# Fitting an antibody to a periplasmic copper-binding protein

The antibody Fv studied here covers a surface of strands and loops on a periplasmic copper-binding protein from Pseudomonadota. That surface includes a methionine patch, a short turn and scattered charged side chains.

Target sequence: MVKGEVKKIDEPAGKITMKHGPIKNLDMDEDGMTMVFRVQDPAMLKQVKVGDKVQFQAERATAGITVTKIEKQK

Starting design: VH: EVQLVESGGGLVQPGRSLRLSCTASGFTFSDYIMDWVRQAPGKGLEWVAEIEKKSKNYHTEYAESVKGRFTISRDDSKSIVYLQMNSLRTEDTALYYCTRPKLSEERPGLPYGFGVWGKGTTVTVSS VL: DIQMTQSPSSVSASVGDRVTITCRASQSVIKFLNWYQQKPGKAPKLLIYKASNLQSGVPSRFSGSGSGTDFTLTISSLQPEDFASYFCQQELYEGITFGGGTKVEME

Co-folded model of the target and the binder:
Amino acid sequence: MVKGEVKKIDEPAGKITMKHGPIKNLDMDEDGMTMVFRVQDPAMLKQVKVGDKVQFQAERATAGITVTKIEKQK
Amino acid sequence: EVQLVESGGGLVQPGRSLRLSCTASGFTFSDYIMDWVRQAPGKGLEWVAEIEKKSKNYHTEYAESVKGRFTISRDDSKSIVYLQMNSLRTEDTALYYCTRPKLSEERPGLPYGFGVWGKGTTVTVSS
Amino acid sequence: DIQMTQSPSSVSASVGDRVTITCRASQSVIKFLNWYQQKPGKAPKLLIYKASNLQSGVPSRFSGSGSGTDFTLTISSLQPEDFASYFCQQELYEGITFGGGTKVEME
């Protein structure tokens, strides 16, 4: 699970913008990047709001990165 | 041994439709993400569309320039990827390549670039 | 969208020259930057993946470097078969974007 902070939610597009830590399973070592992610299940966008601290999992295709799991962090 | 062969190109008028096919051989087609990349005459490369594996519900992505007009699909039983091109415009004139990613050996399934390319099929959209 | 800017757009060079091609991303792509070679009438060929890794079968005179926004492809001693066009390509996010290309031609 990767730590992140929700910066923007685009429900019509099925996308979420997060500032996040390293994503080791995707060979992404840089910390503190802000990136746009697709979501695998649009219902994930209803579980979070802008400003939330989250933990998430992601997968990478050649054309983008998709969140496969996301949870609020307390 | 690994081959991608595109077909279905031709000369069409603006506003018409065309369907491209790419037949794959020499590898386990269903294990791979597949893409289309095009190149206008004398110009650079432009990514067009991508379709995921069945395990990712065949998720698709499109370049903004073709979104809403083009549809990528695949038939894993025939090892074919398709590109349905509707409402064609003159700026869609290009050589269309079918591509397959290079996959990492260190991180299995993680793609790094387009390792295999077909020879392309030409689409000309002209009045 | 992430824009990829290549420079120069063309270079005239002689066999034996050191050739350097630059690619700049409008936002950090970390190291998710690939290089391709394309000869006239042929499909592109992957040269370098993940900024600096040489694809199998590519001669060692080709090298890649950089991370973040600035990337370089270097041909240490140009050979006759290296006169071609070269493209960078990002694949981190927001789709896939190619640079405009650099044509390396004989002086």

Every structure and outcome below reflects a computed picture of the interface, not a laboratory measurement. Binder residues are marked heavy or light, and all others belong to the target. Numbering runs sequentially along each chain. Each mutant is compared with the working design, the best one so far.

## Around the target's R60–A63 turn

What does heavy I33D do?

Result: It is predicted to be helpful and enters the working design. In CDR-H1, isoleucine rests against A61, which aspartate only grazes. Heavy E52 now meets A61, and heavy K56 trades its E59 salt bridge for a hydrogen bond to the R60 backbone. The benefit may come from these neighbors resettling.

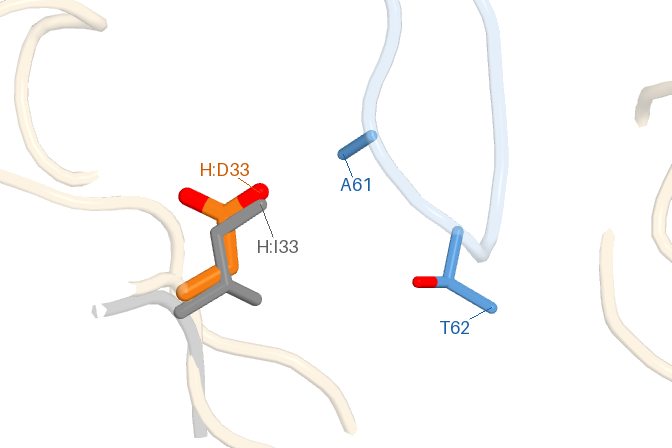
Heavy I33D is shown near A61 and T62, with the old side chain gray, the new one orange and target residues blue. Dashes in these pictures mark polar contacts in a single prediction; the text follows the consensus of the predictions, so the two can differ.

How does heavy P111Y fare?

Result: It is predicted to destabilize the complex and is dropped. This CDR-H3 position gains a backbone hydrogen bond to R60 but leaves A61, while light L92 loses its own bond to R60. Proline's compact, rigid ring may shape the loop better.

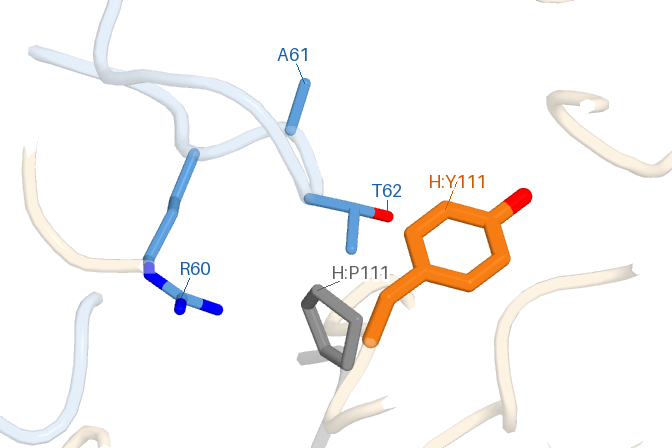
Heavy P111Y is shown with target R60, A61 and T62.

What follows from light F32I with light I96M?

Result: The pair is predicted to be very harmful and is discarded. Light F32 lies against M28 and R60, and light I96 against T62 and A63. Neither replacement holds a lasting contact, and the binder shifts on the target. Side-chain shape seems to matter, since both positions remain nonpolar.

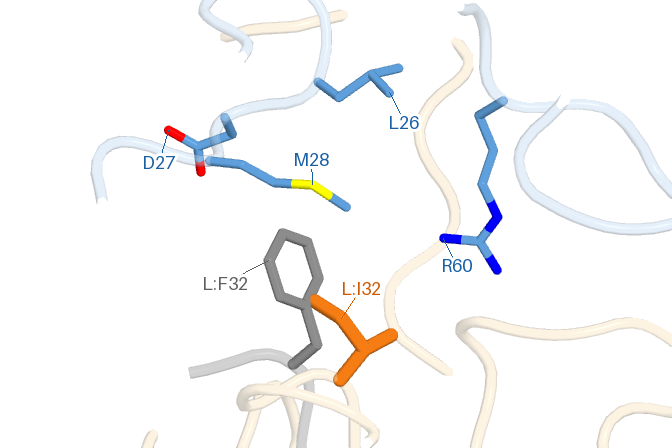
Light F32I appears beside target L26, D27, M28 and R60.

What happens with heavy E50Y and heavy N57H?

Result: They are predicted to destabilize the complex greatly, and neither is kept. In CDR-H2, glutamate hydrogen-bonds to the backbone of T62 and A63, whereas tyrosine merely leans on A63. Heavy position 57 loses only a faint touch on Q40, so the missing carboxylate is the likelier cause.

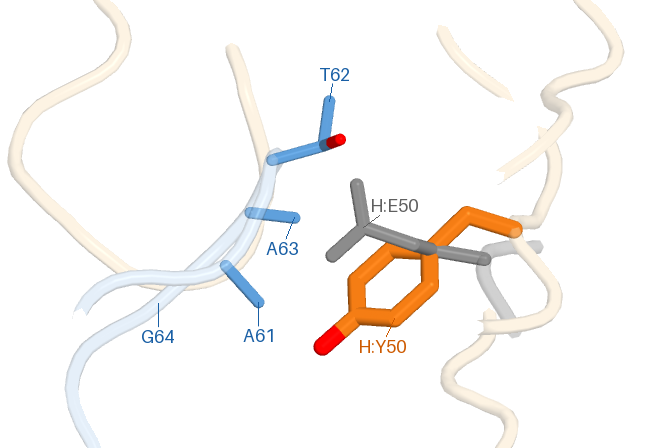
Heavy E50Y is drawn with target A61 through G64.

## The CDR3 loops and the methionine patch

What is the effect of heavy L110Y with heavy Y112K?

Result: This mutant is predicted to be harmful and is set aside. Leucine nestles against L26 and R60, but its replacement meets D27 instead. At heavy position 112, the hydrogen bond to D27 disappears, and lysine finds no stable partner despite its complementary charge. Either loss could matter.

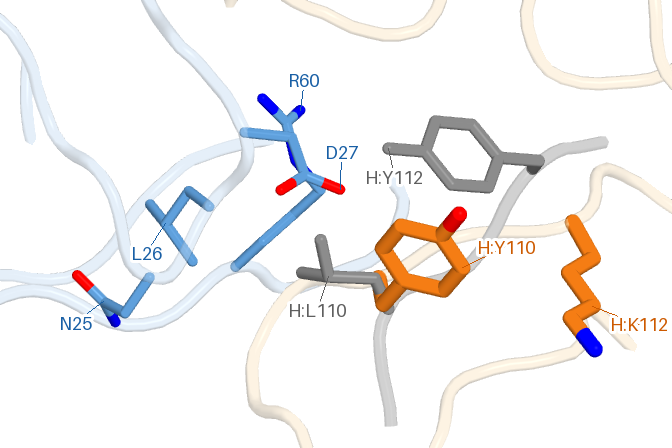
Heavy L110Y and heavy Y112K appear with target N25, L26, D27 and R60.

How do heavy P111A and light L92Y perform together?

Result: The working design stays, as they are predicted to be very harmful. Alanine gives up A61 and only brushes R60. Tyrosine keeps M35 and adds M28, but the position's backbone hydrogen bond to R60 is lost. Extra methionine contact apparently cannot offset a poorer fit at the turn.

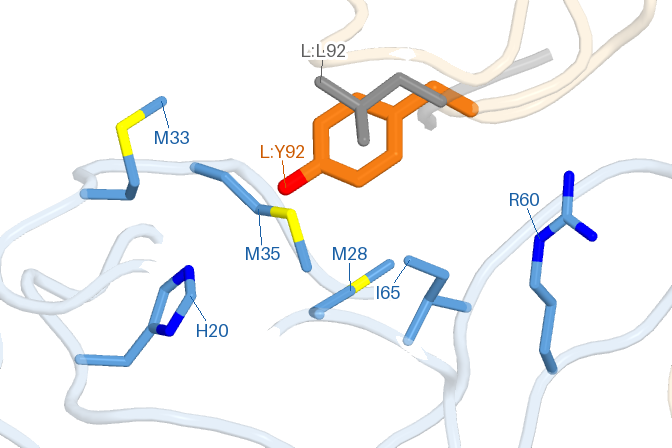
Light L92Y is shown among target H20, M28, M33, M35, R60 and I65.

What about light I30L with light Y93H?

Result: Together they are predicted to stabilize the complex, and both carry forward. In CDR-L1, leucine reaches M28 and E30 as well as M33. In CDR-L3, histidine gives up tyrosine's packing against M35, V36 and I65 and just skims the surface, while light L92 gains M28. Better coverage of the methionines may contribute, though neither replacement is tested alone.

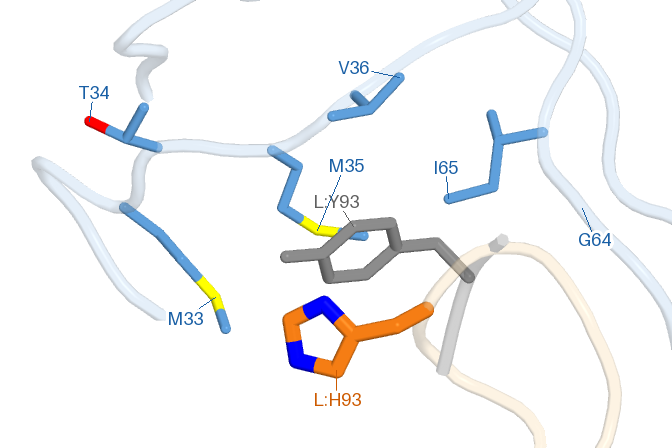
Light Y93H is drawn near target M33, M35, V36 and I65.

What comes of light E91D with light E94I?

Result: The combination is predicted to be helpful and joins the working design. The shorter aspartate keeps the backbone bond to R60 and the T62 contact, and adds a salt bridge to R60. Isoleucine forfeits a K15 salt bridge but lies against R38 as well as K15 and V36. Better charge placement, nonpolar packing or both could explain the gain.

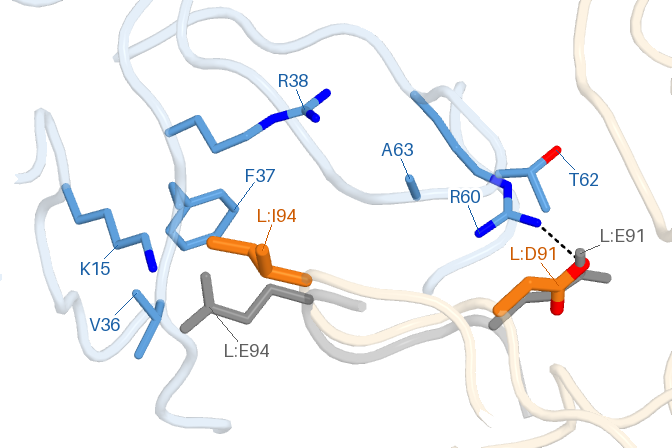
Light E91D and light E94I appear with target residues including K15, V36, R38, R60 and T62.

## The turn and the adjoining light-chain contacts

How does the complex respond to heavy E50I with heavy P111D?

Result: The pair is predicted to destabilize it severely and is dropped. Isoleucine still touches T62 and A63, but its side chain cannot hydrogen-bond to the A63 backbone. Aspartate keeps the backbone bond to R60, while its packing moves from R60 and A61 to T62. Heavy E61 also switches its salt bridge from R38 to K15.

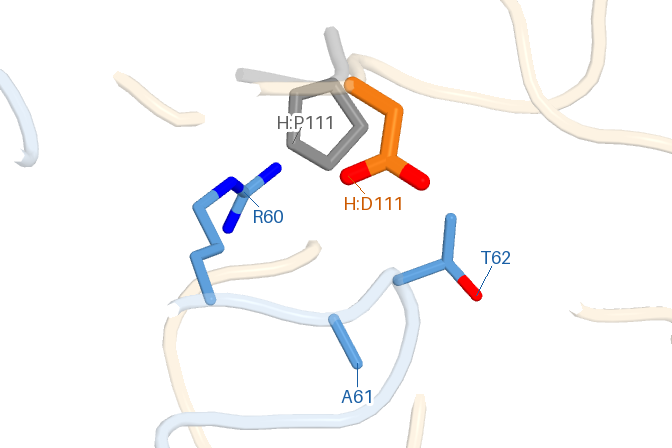
Heavy P111D is shown beside target R60, A61 and T62.

What do heavy P111L and light F32V do?

Result: They are predicted to be very harmful, so neither stays. Leucine meets A61 and T62 but loses proline's hold on R60. Valine hardly reaches R60, where phenylalanine spans D27, M28 and R60. Heavy Y112 also loses its D27 hydrogen bond. Loosening the fit around R60 is a plausible cause.

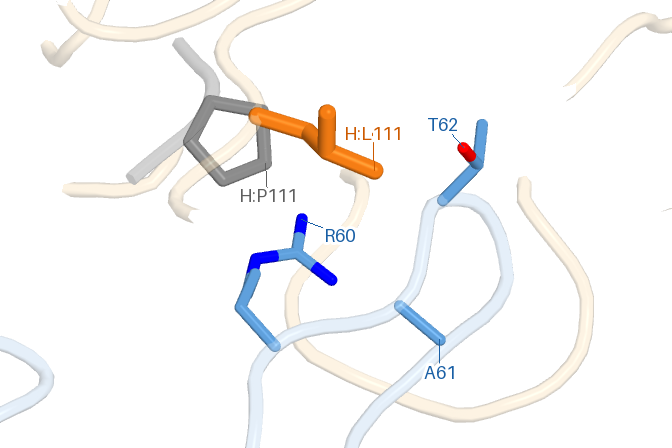
Heavy P111L appears with target R60, A61 and T62.

How does light H93F fare?

Result: The replacement is predicted to be harmful, and histidine remains. Phenylalanine keeps M35 and adds M33, so the contacts do not explain the outcome. A smaller, polar ring may suit this site better than either phenylalanine or tyrosine.

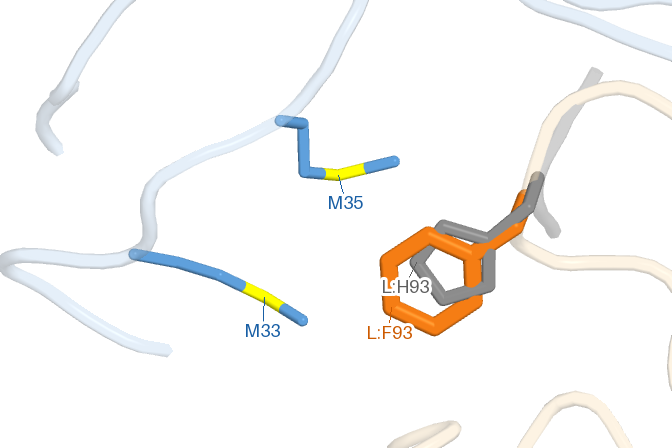
Light H93F is drawn beside target M33 and M35.

What happens when heavy E50I accompanies light S28I?

Result: This mutant is predicted to destabilize the complex and is not kept. Light I28 firms up a marginal contact with M33. Heavy I50 still touches A63, but loses T62 and the bond to the A63 backbone. That bond vanishes with every replacement tried for this glutamate, which suggests it matters.

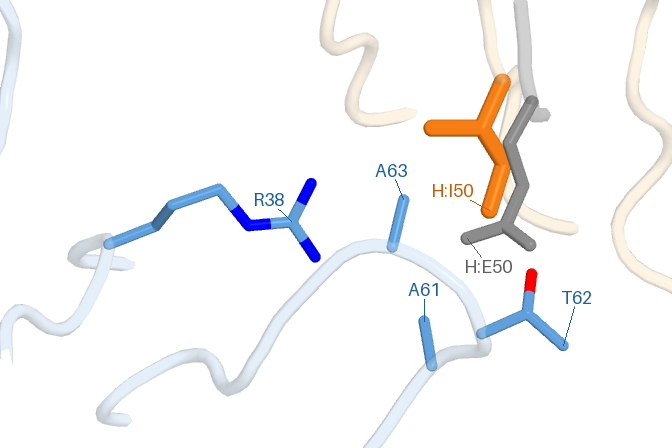
Heavy E50I is shown with target R38, A61, T62 and A63.

## The D27 loop, the turn and the V36 strand

What is the effect of heavy R107Y?

Result: It is predicted to be harmless but no improvement, so arginine stays. Arginine forms a salt bridge with D27 and a hydrogen bond to the K24 backbone. Tyrosine rests against N25 and D27, which may compensate for losing both.

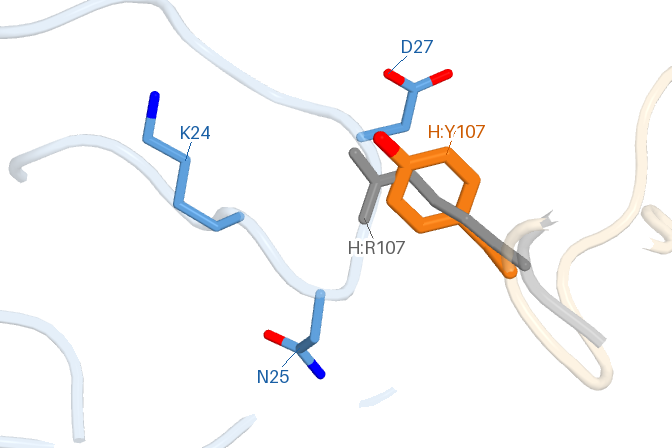
Heavy R107Y appears near target K24, N25 and D27.

What follows from heavy P111V with light G95L?

Result: These replacements are predicted to destabilize the complex greatly and are discarded. Valine touches T62 in place of R60 and A61. Leucine loses glycine's backbone-to-backbone hydrogen bond with A63 and makes no lasting contact. Glycine may permit a close approach that a side chain obstructs, though the two effects cannot be separated.

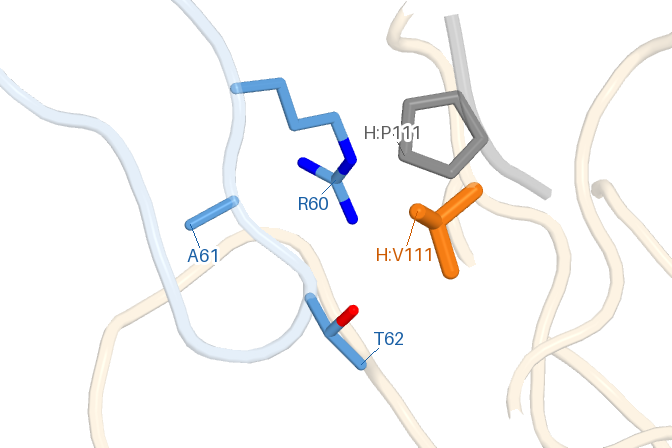
Heavy P111V is drawn with target R60, A61 and T62.

How do heavy N57G and light I94T perform?

Result: The pair is predicted to be harmful, leaving the working design unchanged. Glycine loses a glancing contact with Q40. Threonine hydrogen-bonds to the V36 backbone but gives up isoleucine's packing across K15, V36 and R38, which may be worth more.

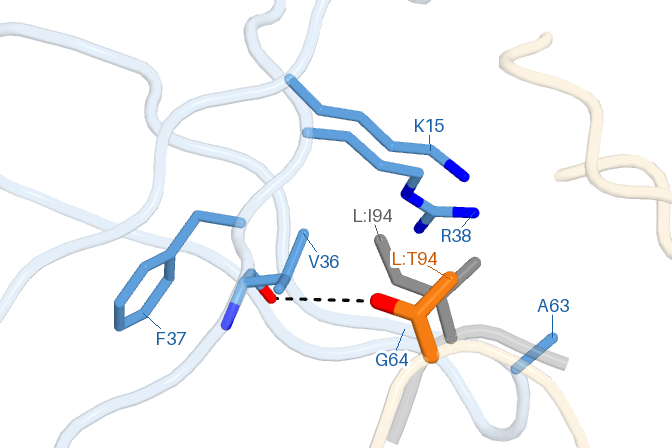
Light I94T is shown near target K15, V36, F37 and R38.

What does heavy R107H do?

Result: It is predicted to be harmless, with no clear gain, and is not adopted. Histidine stays against D27 without the salt bridge or the K24 hydrogen bond. As with tyrosine, those polar links appear dispensable.

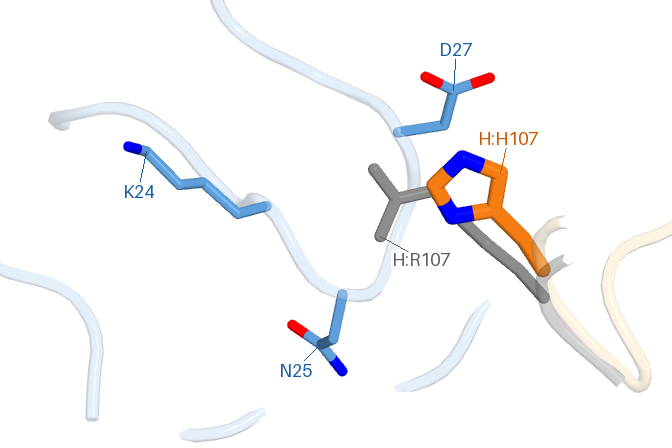
Heavy R107H appears beside target K24, N25 and D27.

## The whole interface

The best design carries heavy I33D with light I30L, light E91D, light Y93H and light E94I. Together they are predicted to stabilize the complex greatly relative to the start, and the interface is modelled with confidence.

Final design: VH: EVQLVESGGGLVQPGRSLRLSCTASGFTFSDYDMDWVRQAPGKGLEWVAEIEKKSKNYHTEYAESVKGRFTISRDDSKSIVYLQMNSLRTEDTALYYCTRPKLSEERPGLPYGFGVWGKGTTVTVSS VL: DIQMTQSPSSVSASVGDRVTITCRASQSVLKFLNWYQQKPGKAPKLLIYKASNLQSGVPSRFSGSGSGTDFTLTISSLQPEDFASYFCQQDLHIGITFGGGTKVEME

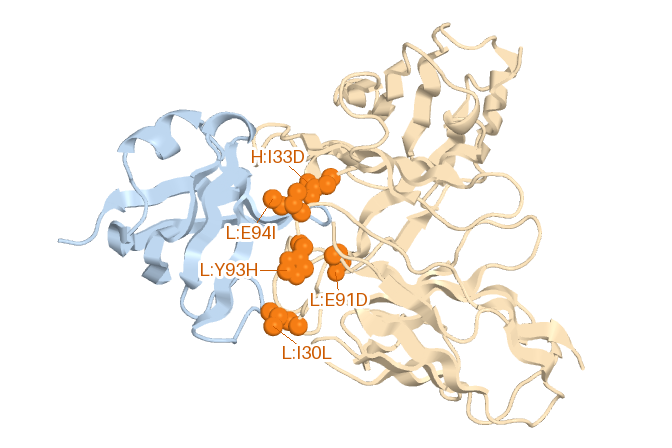
The final complex is shown with the target pale blue, the binder pale orange and side chains that differ from the start as orange spheres.

The predictions favor a close fit around the target's R60–A63 turn: proline at heavy 111, glutamate at heavy 50 to bond with the backbone, an aromatic ring at light 32, aspartate at light 91 to pair with R60, glycine at light 95 and isoleucine at light 96. Of these, only the proline is tested alone. Nearby, aspartate is preferred to isoleucine at heavy 33.

Around that core, they favor leucines at light 30 and light 92 over the methionines, histidine at light 93, and a nonpolar side chain at light 94 along the V36 strand. At the D27 loop, heavy L110 and heavy Y112 are best retained, while heavy 107 tolerates tyrosine or histidine.

The predictions argue against replacing the CDR-H3 proline at heavy 111, shrinking light F32, or giving up hydrogen bonds to the A63 backbone. Added methionine contact alone does not ensure better predicted binding.